Interviewer: The target is glutaredoxin 2 from Exiguobacterium: MMPSKEHTTLTLYSRPGCTLCEEAAFLLDFVLDEFPDWTFEEVNIEEDAALSLRFLYEIPVVMHQSEIWSYGKFETETIRNRLLEKS

The starting nanobody, numbered sequentially rather than by an antibody scheme, is: QVQLQESGGGLVQAGGSLTLSCAVSGLDFGYFTHGWFRQAPGKEREFVAAISADDGYTYYTDSVKGRFTISRDNAKNTVFLQMNSLKPEDTAVYYCAAHRSLSYFVRVDGPKRFYWGQGTQVTVSS

Predicted complex (target, then binder):
Amino acid sequence: MMPSKEHTTLTLYSRPGCTLCEEAAFLLDFVLDEFPDWTFEEVNIEEDAALSLRFLYEIPVVMHQSEIWSYGKFETETIRNRLLEKS
Amino acid sequence: QVQLQESGGGLVQAGGSLTLSCAVSGLDFGYFTHGWFRQAPGKEREFVAAISADDGYTYYTDSVKGRFTISRDNAKNTVFLQMNSLKPEDTAVYYCAAHRSLSYFVRVDGPKRFYWGQGTQVTVSS
């Protein structure tokens, strides 16, 4: 099977000035060093009113497709375990 | 050529203190996030502390909050980790790290995302 990019792309929902979001991006990049087929994209919730309403108090949010894997303070083991389940 | 050289590790009694230093060369020091990771035998390397390039915001893993302090001296291209109230659980090889800041766009592949030092052993006896 040739995996589509969406199957191996995480979304990090964030906003400018969010220090927990900066930490999450830094640590997510650290975790993904173990998973070369995976990547993430960062989405600024301030550019989308629906995302702002949904995630205003939950960022940083790590999502895979429609499933939230993490919200709030980023924990490397939580994300690593989810990635191992998908490998 | 990028080099990160840790020093200051050693053997210390529980409750004691150590200061780790990391001399950094070959990169534009003030534009990187600097941090410390550690690895105990048989375990994965884990995050300890980082200090942001832009605003100097500091991040800590929960188990070291209140006991460890990361700092930097841009004039000396040096990162420090002050470790107080050390516990046997803190025993590990400590690695200095430098990470290029990312915008909210992430590259799938490219140059190494992290630069690593060789590590310095910290052993906390009970």

Where do they meet?

Designer: Mainly along a target helix, where Phe26 and Phe30 lie among the acidic Glu22, Glu23 and Asp29. The binder covers the two rings with framework Phe37, Phe47 and Trp116 and CDR3 Phe114, while CDR2 faces the glutamates. All structures and binding effects here are computed predictions, not laboratory measurements.

Interviewer: Each round starts from the best design so far. In the first, how would the replacements F105G and V106I change the interaction?

Designer: They would weaken it, the prediction says. Neither CDR3 position has a steady contact beforehand. Afterwards the binder shifts and its Gly105 only grazes target Glu42, so direct contacts explain little.

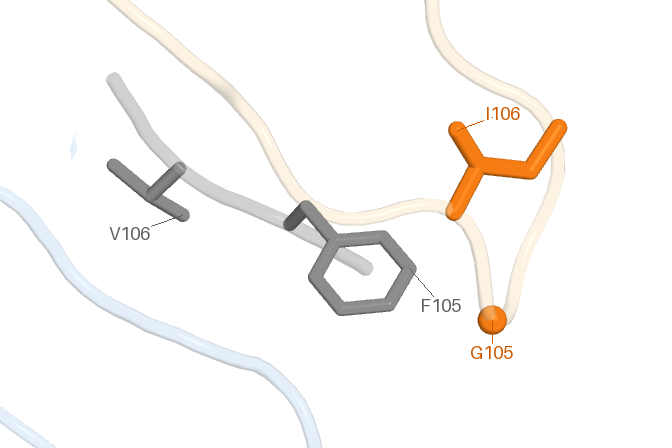
F105G and V106I, old binder superposed on the new pose, with old side chains gray, new ones orange and no target residue (otherwise blue) near enough to draw. Throughout, dashed lines are the polar contacts of just the one model drawn; the text goes by what most predictions agree on, which may be fewer bonds.

Interviewer: With Y104Q and F114L, is binding tightened or loosened?

Designer: Loosened, going by the prediction. In CDR3, Tyr104 rests against target Glu42, and Phe114 against target Phe26, Asp29 and Phe30. Leu114 keeps none of that, and the binder docks differently, with Gln104 hydrogen-bonding to target Asp29. Losing either ring could be responsible.

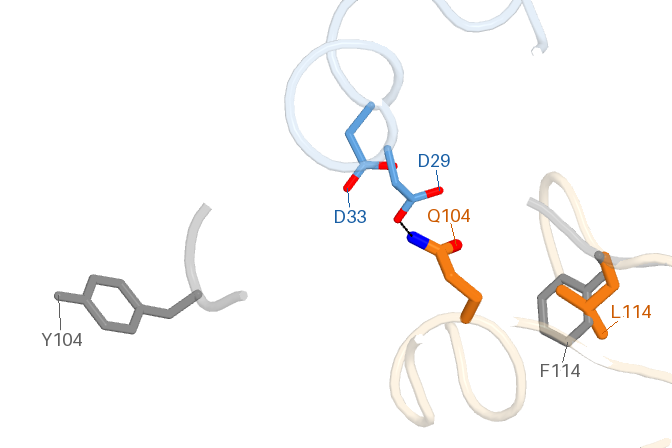
Y104Q and F114L with target Asp29 and Asp33, old binder superposed on the new pose.

Interviewer: How does V106I alone fare against the best design so far?

Designer: Far worse, as predicted, so the starting design stays. Binder Val106 has no steady partner and isoleucine is only slightly larger, yet the variant cannot be placed reliably. The contacts don't explain why.

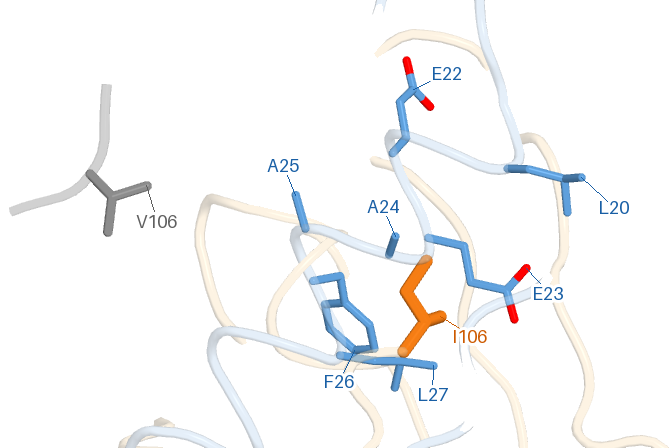
V106I superposed on the earlier pose, with target Leu20 and Glu22 through Leu27.

Interviewer: Rate Y59D with V106Y as a modification.

Designer: Very harmful, the prediction suggests. CDR2 Tyr59 hydrogen-bonds to target Glu22 and leans on Glu23, whereas the variant has no dependable placement. Aspartate might be repelled by those acids, but binder position 106 changes too.

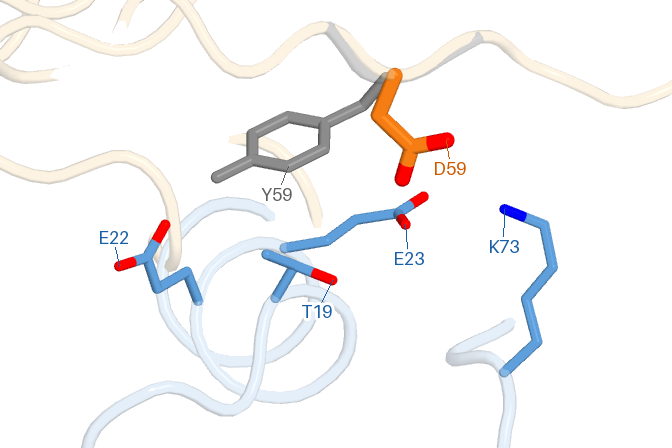
Y59D superposed on the earlier pose, with target Thr19, Glu22, Glu23 and Lys73.

Interviewer: S103R with Y104F: helps, hurts or neutral?

Designer: Helps, as modelled, and both are carried forward. CDR3 Ser103 only brushes target Glu42, but Arg103 forms a salt bridge with it, hydrogen-bonds to target Ser14 and touches Glu22. Binder Phe104 extends beyond Glu42 to target Ser14, Arg15, Pro16, Val43 and Asn44, adding a backbone hydrogen bond to Glu42. Together they seem to outweigh losing the binder's Tyr59 hydrogen bond and its Arg113 salt bridge to target Asp29.

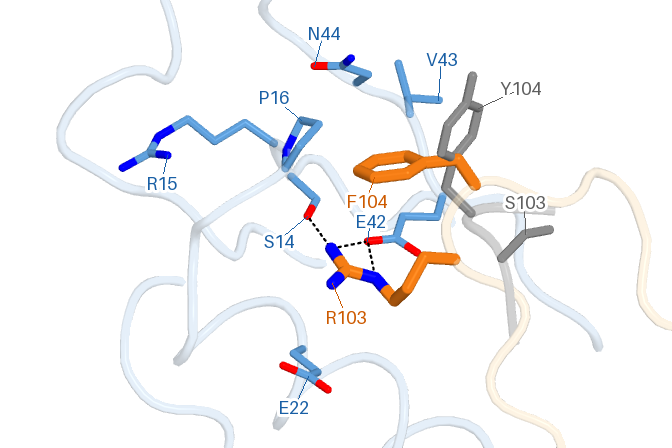
S103R and Y104F with target Ser14 to Pro16, Glu22 and Glu42 to Asn44.

Interviewer: How would R103L with R107G change the interaction?

Designer: The pair is expected to weaken it sharply. Binder Leu103 still touches target Glu42 but cannot make arginine's polar bonds, and Gly107 loses a faint contact with target Thr39 and Phe40. The binder shifts, and its Phe104 leaves target Ser14, Arg15 and Pro16.

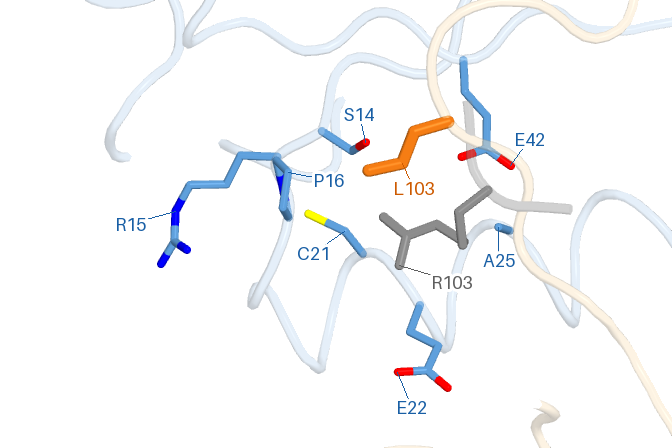
R103L with target residues including Ser14, Glu22 and Glu42.

Interviewer: With Y59H and F114W, is binding tightened or loosened?

Designer: Much loosened, by the look of the prediction. Binder Tyr59 and Phe114 both touch target Phe26 at this stage, and the variant finds no convincing fit. Ring size and shape may matter, though the two effects can't be separated.

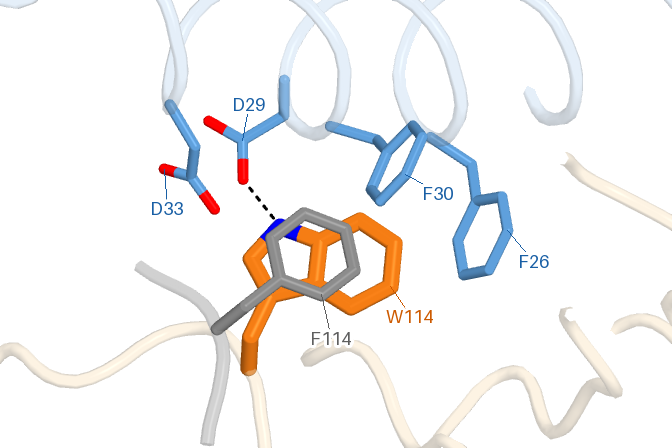
F114W with target Phe26, Asp29, Phe30 and Asp33.

Interviewer: How does S101V fare against the best design so far?

Designer: It fares better in the prediction and is kept. CDR3 Ser101 has no steady partner, while valine rests on target Ala25 and Phe26. A small nonpolar side chain probably suits this hydrophobic patch of the helix better than a hydroxyl.

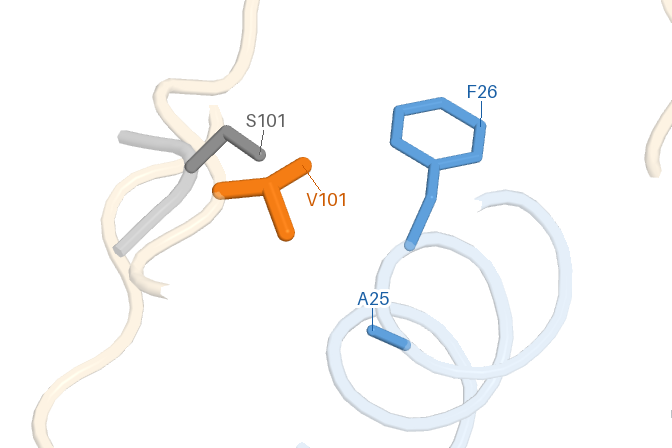
S101V with target Ala25 and Phe26.

Interviewer: Rate Y59P as a modification.

Designer: Very harmful, as computed. In the best design so far, Tyr59 hydrogen-bonds to target Glu22 again. Proline keeps only the contact with target Glu23, and a new hydrogen bond from binder Tyr57 to Glu23 apparently doesn't compensate. Proline lacks tyrosine's reach and may also strain the backbone.

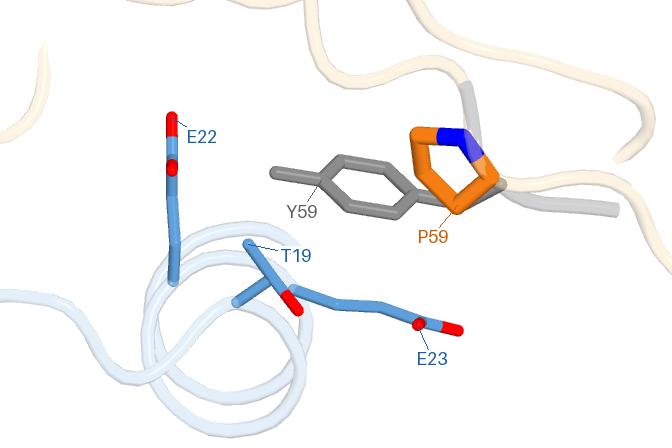
Y59P with target Thr19, Glu22 and Glu23.

Interviewer: R103G with R107I: helps, hurts or neutral?

Designer: Hurts badly, in the prediction. Binder Arg103 pairs with target Glu42, and Arg107 now pairs with target Asp29 and lies against Phe40. Without them no reliable complex emerges, plausibly because this acidic surface favors their positive charges.

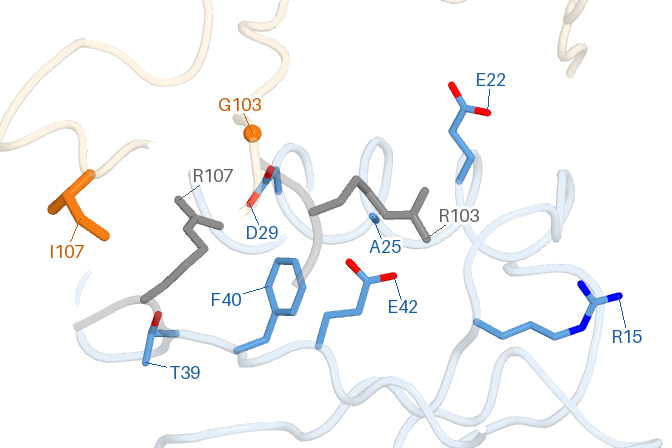
R103G and R107I superposed on the earlier pose, with target residues including Asp29, Phe40 and Glu42.

Interviewer: How would G110R change the interaction?

Designer: It is predicted to weaken it greatly. CDR3 Gly110 makes no steady contact, yet the variant has no trustworthy placement. The contacts offer no explanation; perhaps the loop needs glycine's flexibility.

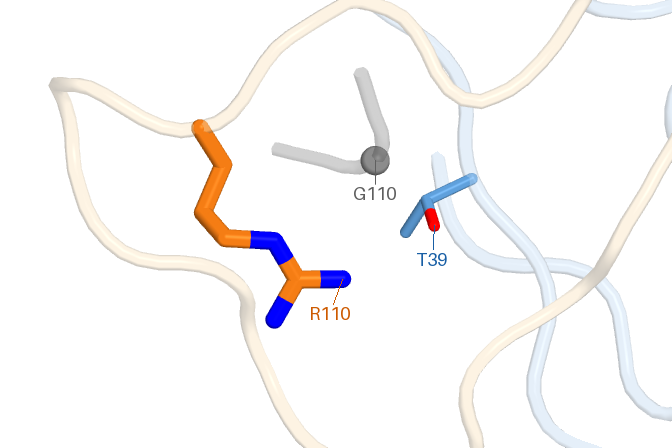
G110R superposed on the earlier pose, with target Thr39.

Interviewer: With V108N, is binding tightened or loosened?

Designer: Seemingly neither, as modelled. Unlike binder Val108, which has no steady partner, Asn108 makes a backbone hydrogen bond to target Thr39, and binder Arg107 reaches target Lys5. These bring no clear advantage, so valine stays.

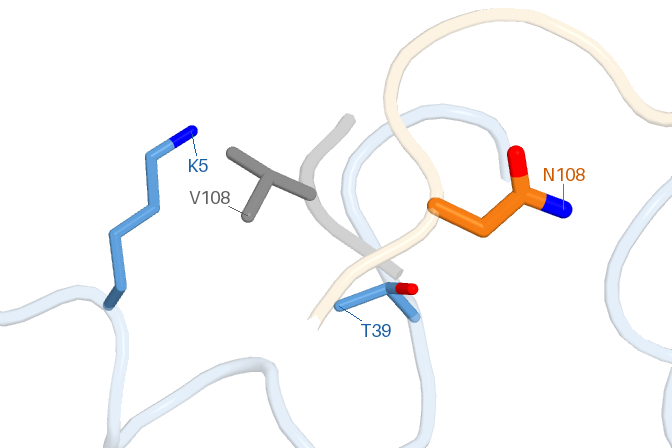
V108N with target Lys5 and Thr39.

Interviewer: How does D109M fare?

Designer: About equally, by prediction, and it isn't kept. CDR3 Asp109 forms a salt bridge with target Lys5, while methionine finds no lasting contact. That bridge probably contributes little.

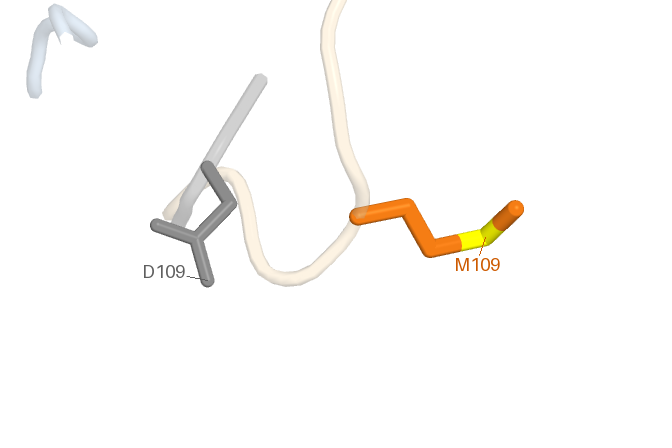
D109M, old binder superposed on the new pose, with no target residue near enough to draw.

Interviewer: Rate A50E with Y59R as a modification.

Designer: Very harmful, the prediction suggests. CDR2 Glu50 touches target Phe26 as alanine does, possibly burying a charge. Arg59 keeps target Glu23 but trades Glu22 for a hydrogen bond to Thr19's backbone. Binder Ser52 also loses its bond to Glu22, and Val101 leaves target Ala25.

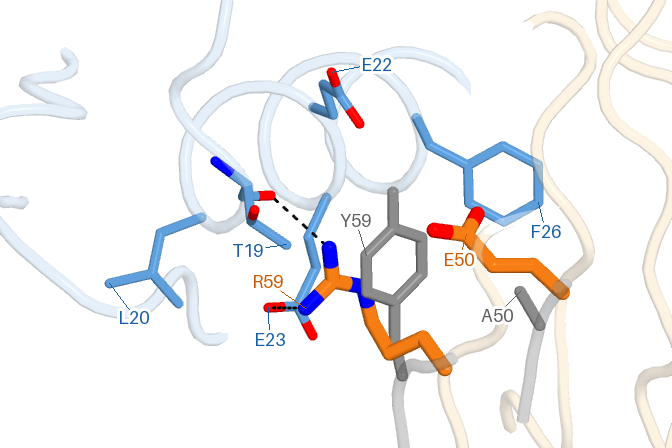
A50E and Y59R with target Thr19, Leu20, Glu22, Glu23 and Phe26.

Interviewer: S52L with H99T: helps, hurts or neutral?

Designer: Hurts a great deal, as computed. Binder Ser52 and His99 hydrogen-bond to target Glu22 and Asp29 respectively. Leu52 still touches Glu22 and Thr99 touches target Phe26, but both bonds vanish. Regaining binder Arg113's salt bridge to Asp29 apparently isn't enough.

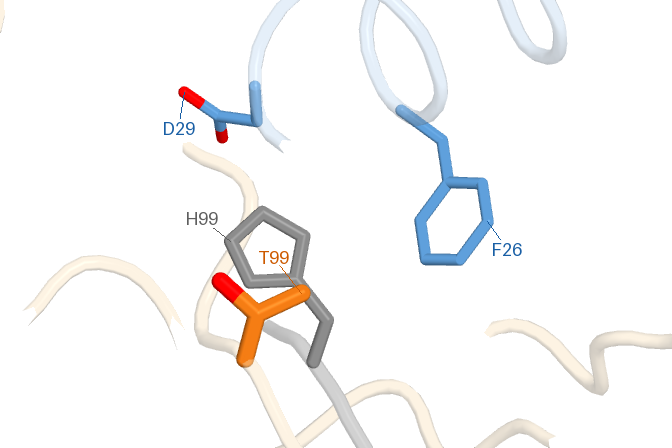
H99T with target Phe26 and Asp29.

Interviewer: How would F114A change the interaction?

Designer: It would weaken it greatly, the prediction says. Binder Ala114 keeps target Asp29, adding a backbone hydrogen bond, but loses Phe26 and Phe30. The binder shifts, and its Phe37 and Phe47 leave target Phe30 and Leu27 respectively. This single replacement suggests that Phe114 anchors the aromatic cluster.

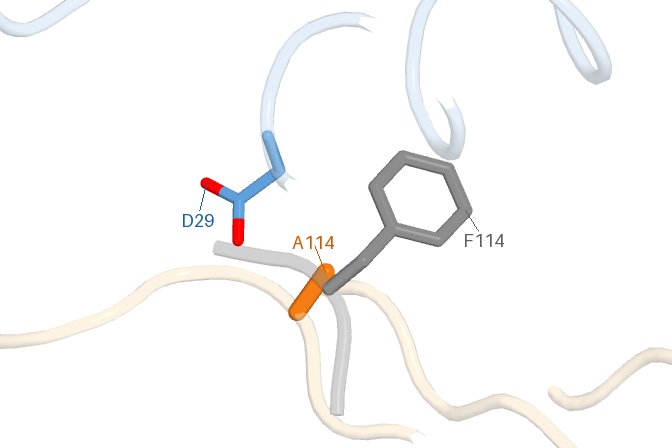
F114A with target Asp29, old binder superposed on the new pose.

Interviewer: With F104A and R107N, is binding tightened or loosened?

Designer: Severely loosened, going by the prediction. The binder loses the ring spanning target Pro16 and Glu42 along with the charge paired to target Asp29, and no credible docking remains. Either loss could matter.

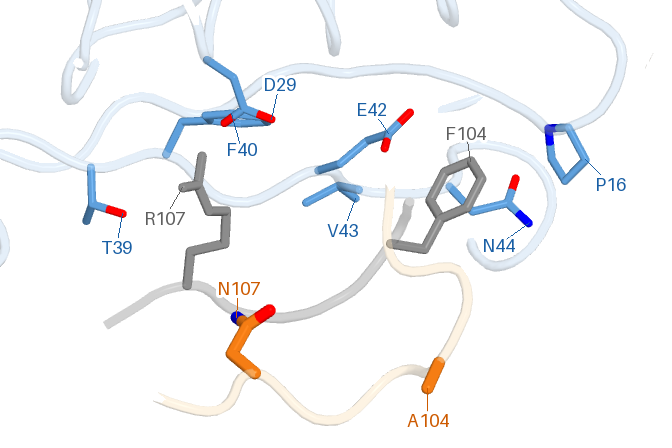
F104A and R107N superposed on the earlier pose, with target residues including Pro16, Asp29, Phe40 and Glu42.

Interviewer: Which design comes out best?

Designer: The one carrying S101V, S103R and Y104F, predicted to bind far better than the start, with a confidently modelled interface: QVQLQESGGGLVQAGGSLTLSCAVSGLDFGYFTHGWFRQAPGKEREFVAAISADDGYTYYTDSVKGRFTISRDNAKNTVFLQMNSLKPEDTAVYYCAAHRVLRFFVRVDGPKRFYWGQGTQVTVSS

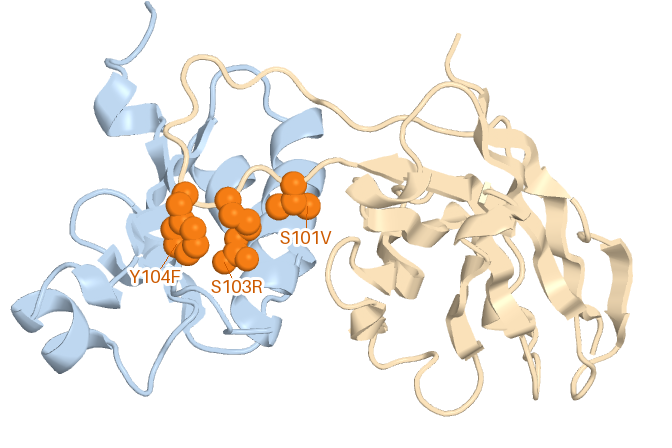
The final complex, target pale blue and binder pale orange, with side chains that differ from the start as orange spheres.

Interviewer: So what does this target want from a binder?

Designer: The predictions favor a hydrophobic cover over target Phe26 and Phe30, made by binder Phe114, the framework aromatics and a small nonpolar residue at 101. Around it, they favor partners for the target's acids: binder Ser52 and Tyr59 hydrogen-bonding to Glu22, His99 and Arg107 meeting Asp29, and Arg103 pairing with Glu42, while Phe104 lies across the neighboring strands and loop.

They disfavor alanine at binder position 114, proline at 59, and combinations that strip those polar partners, though most of that evidence comes from paired replacements. Positive charge is no general remedy, as G110R suggests, and binder Val106 and Gly110 seem best left alone despite having no steady contact.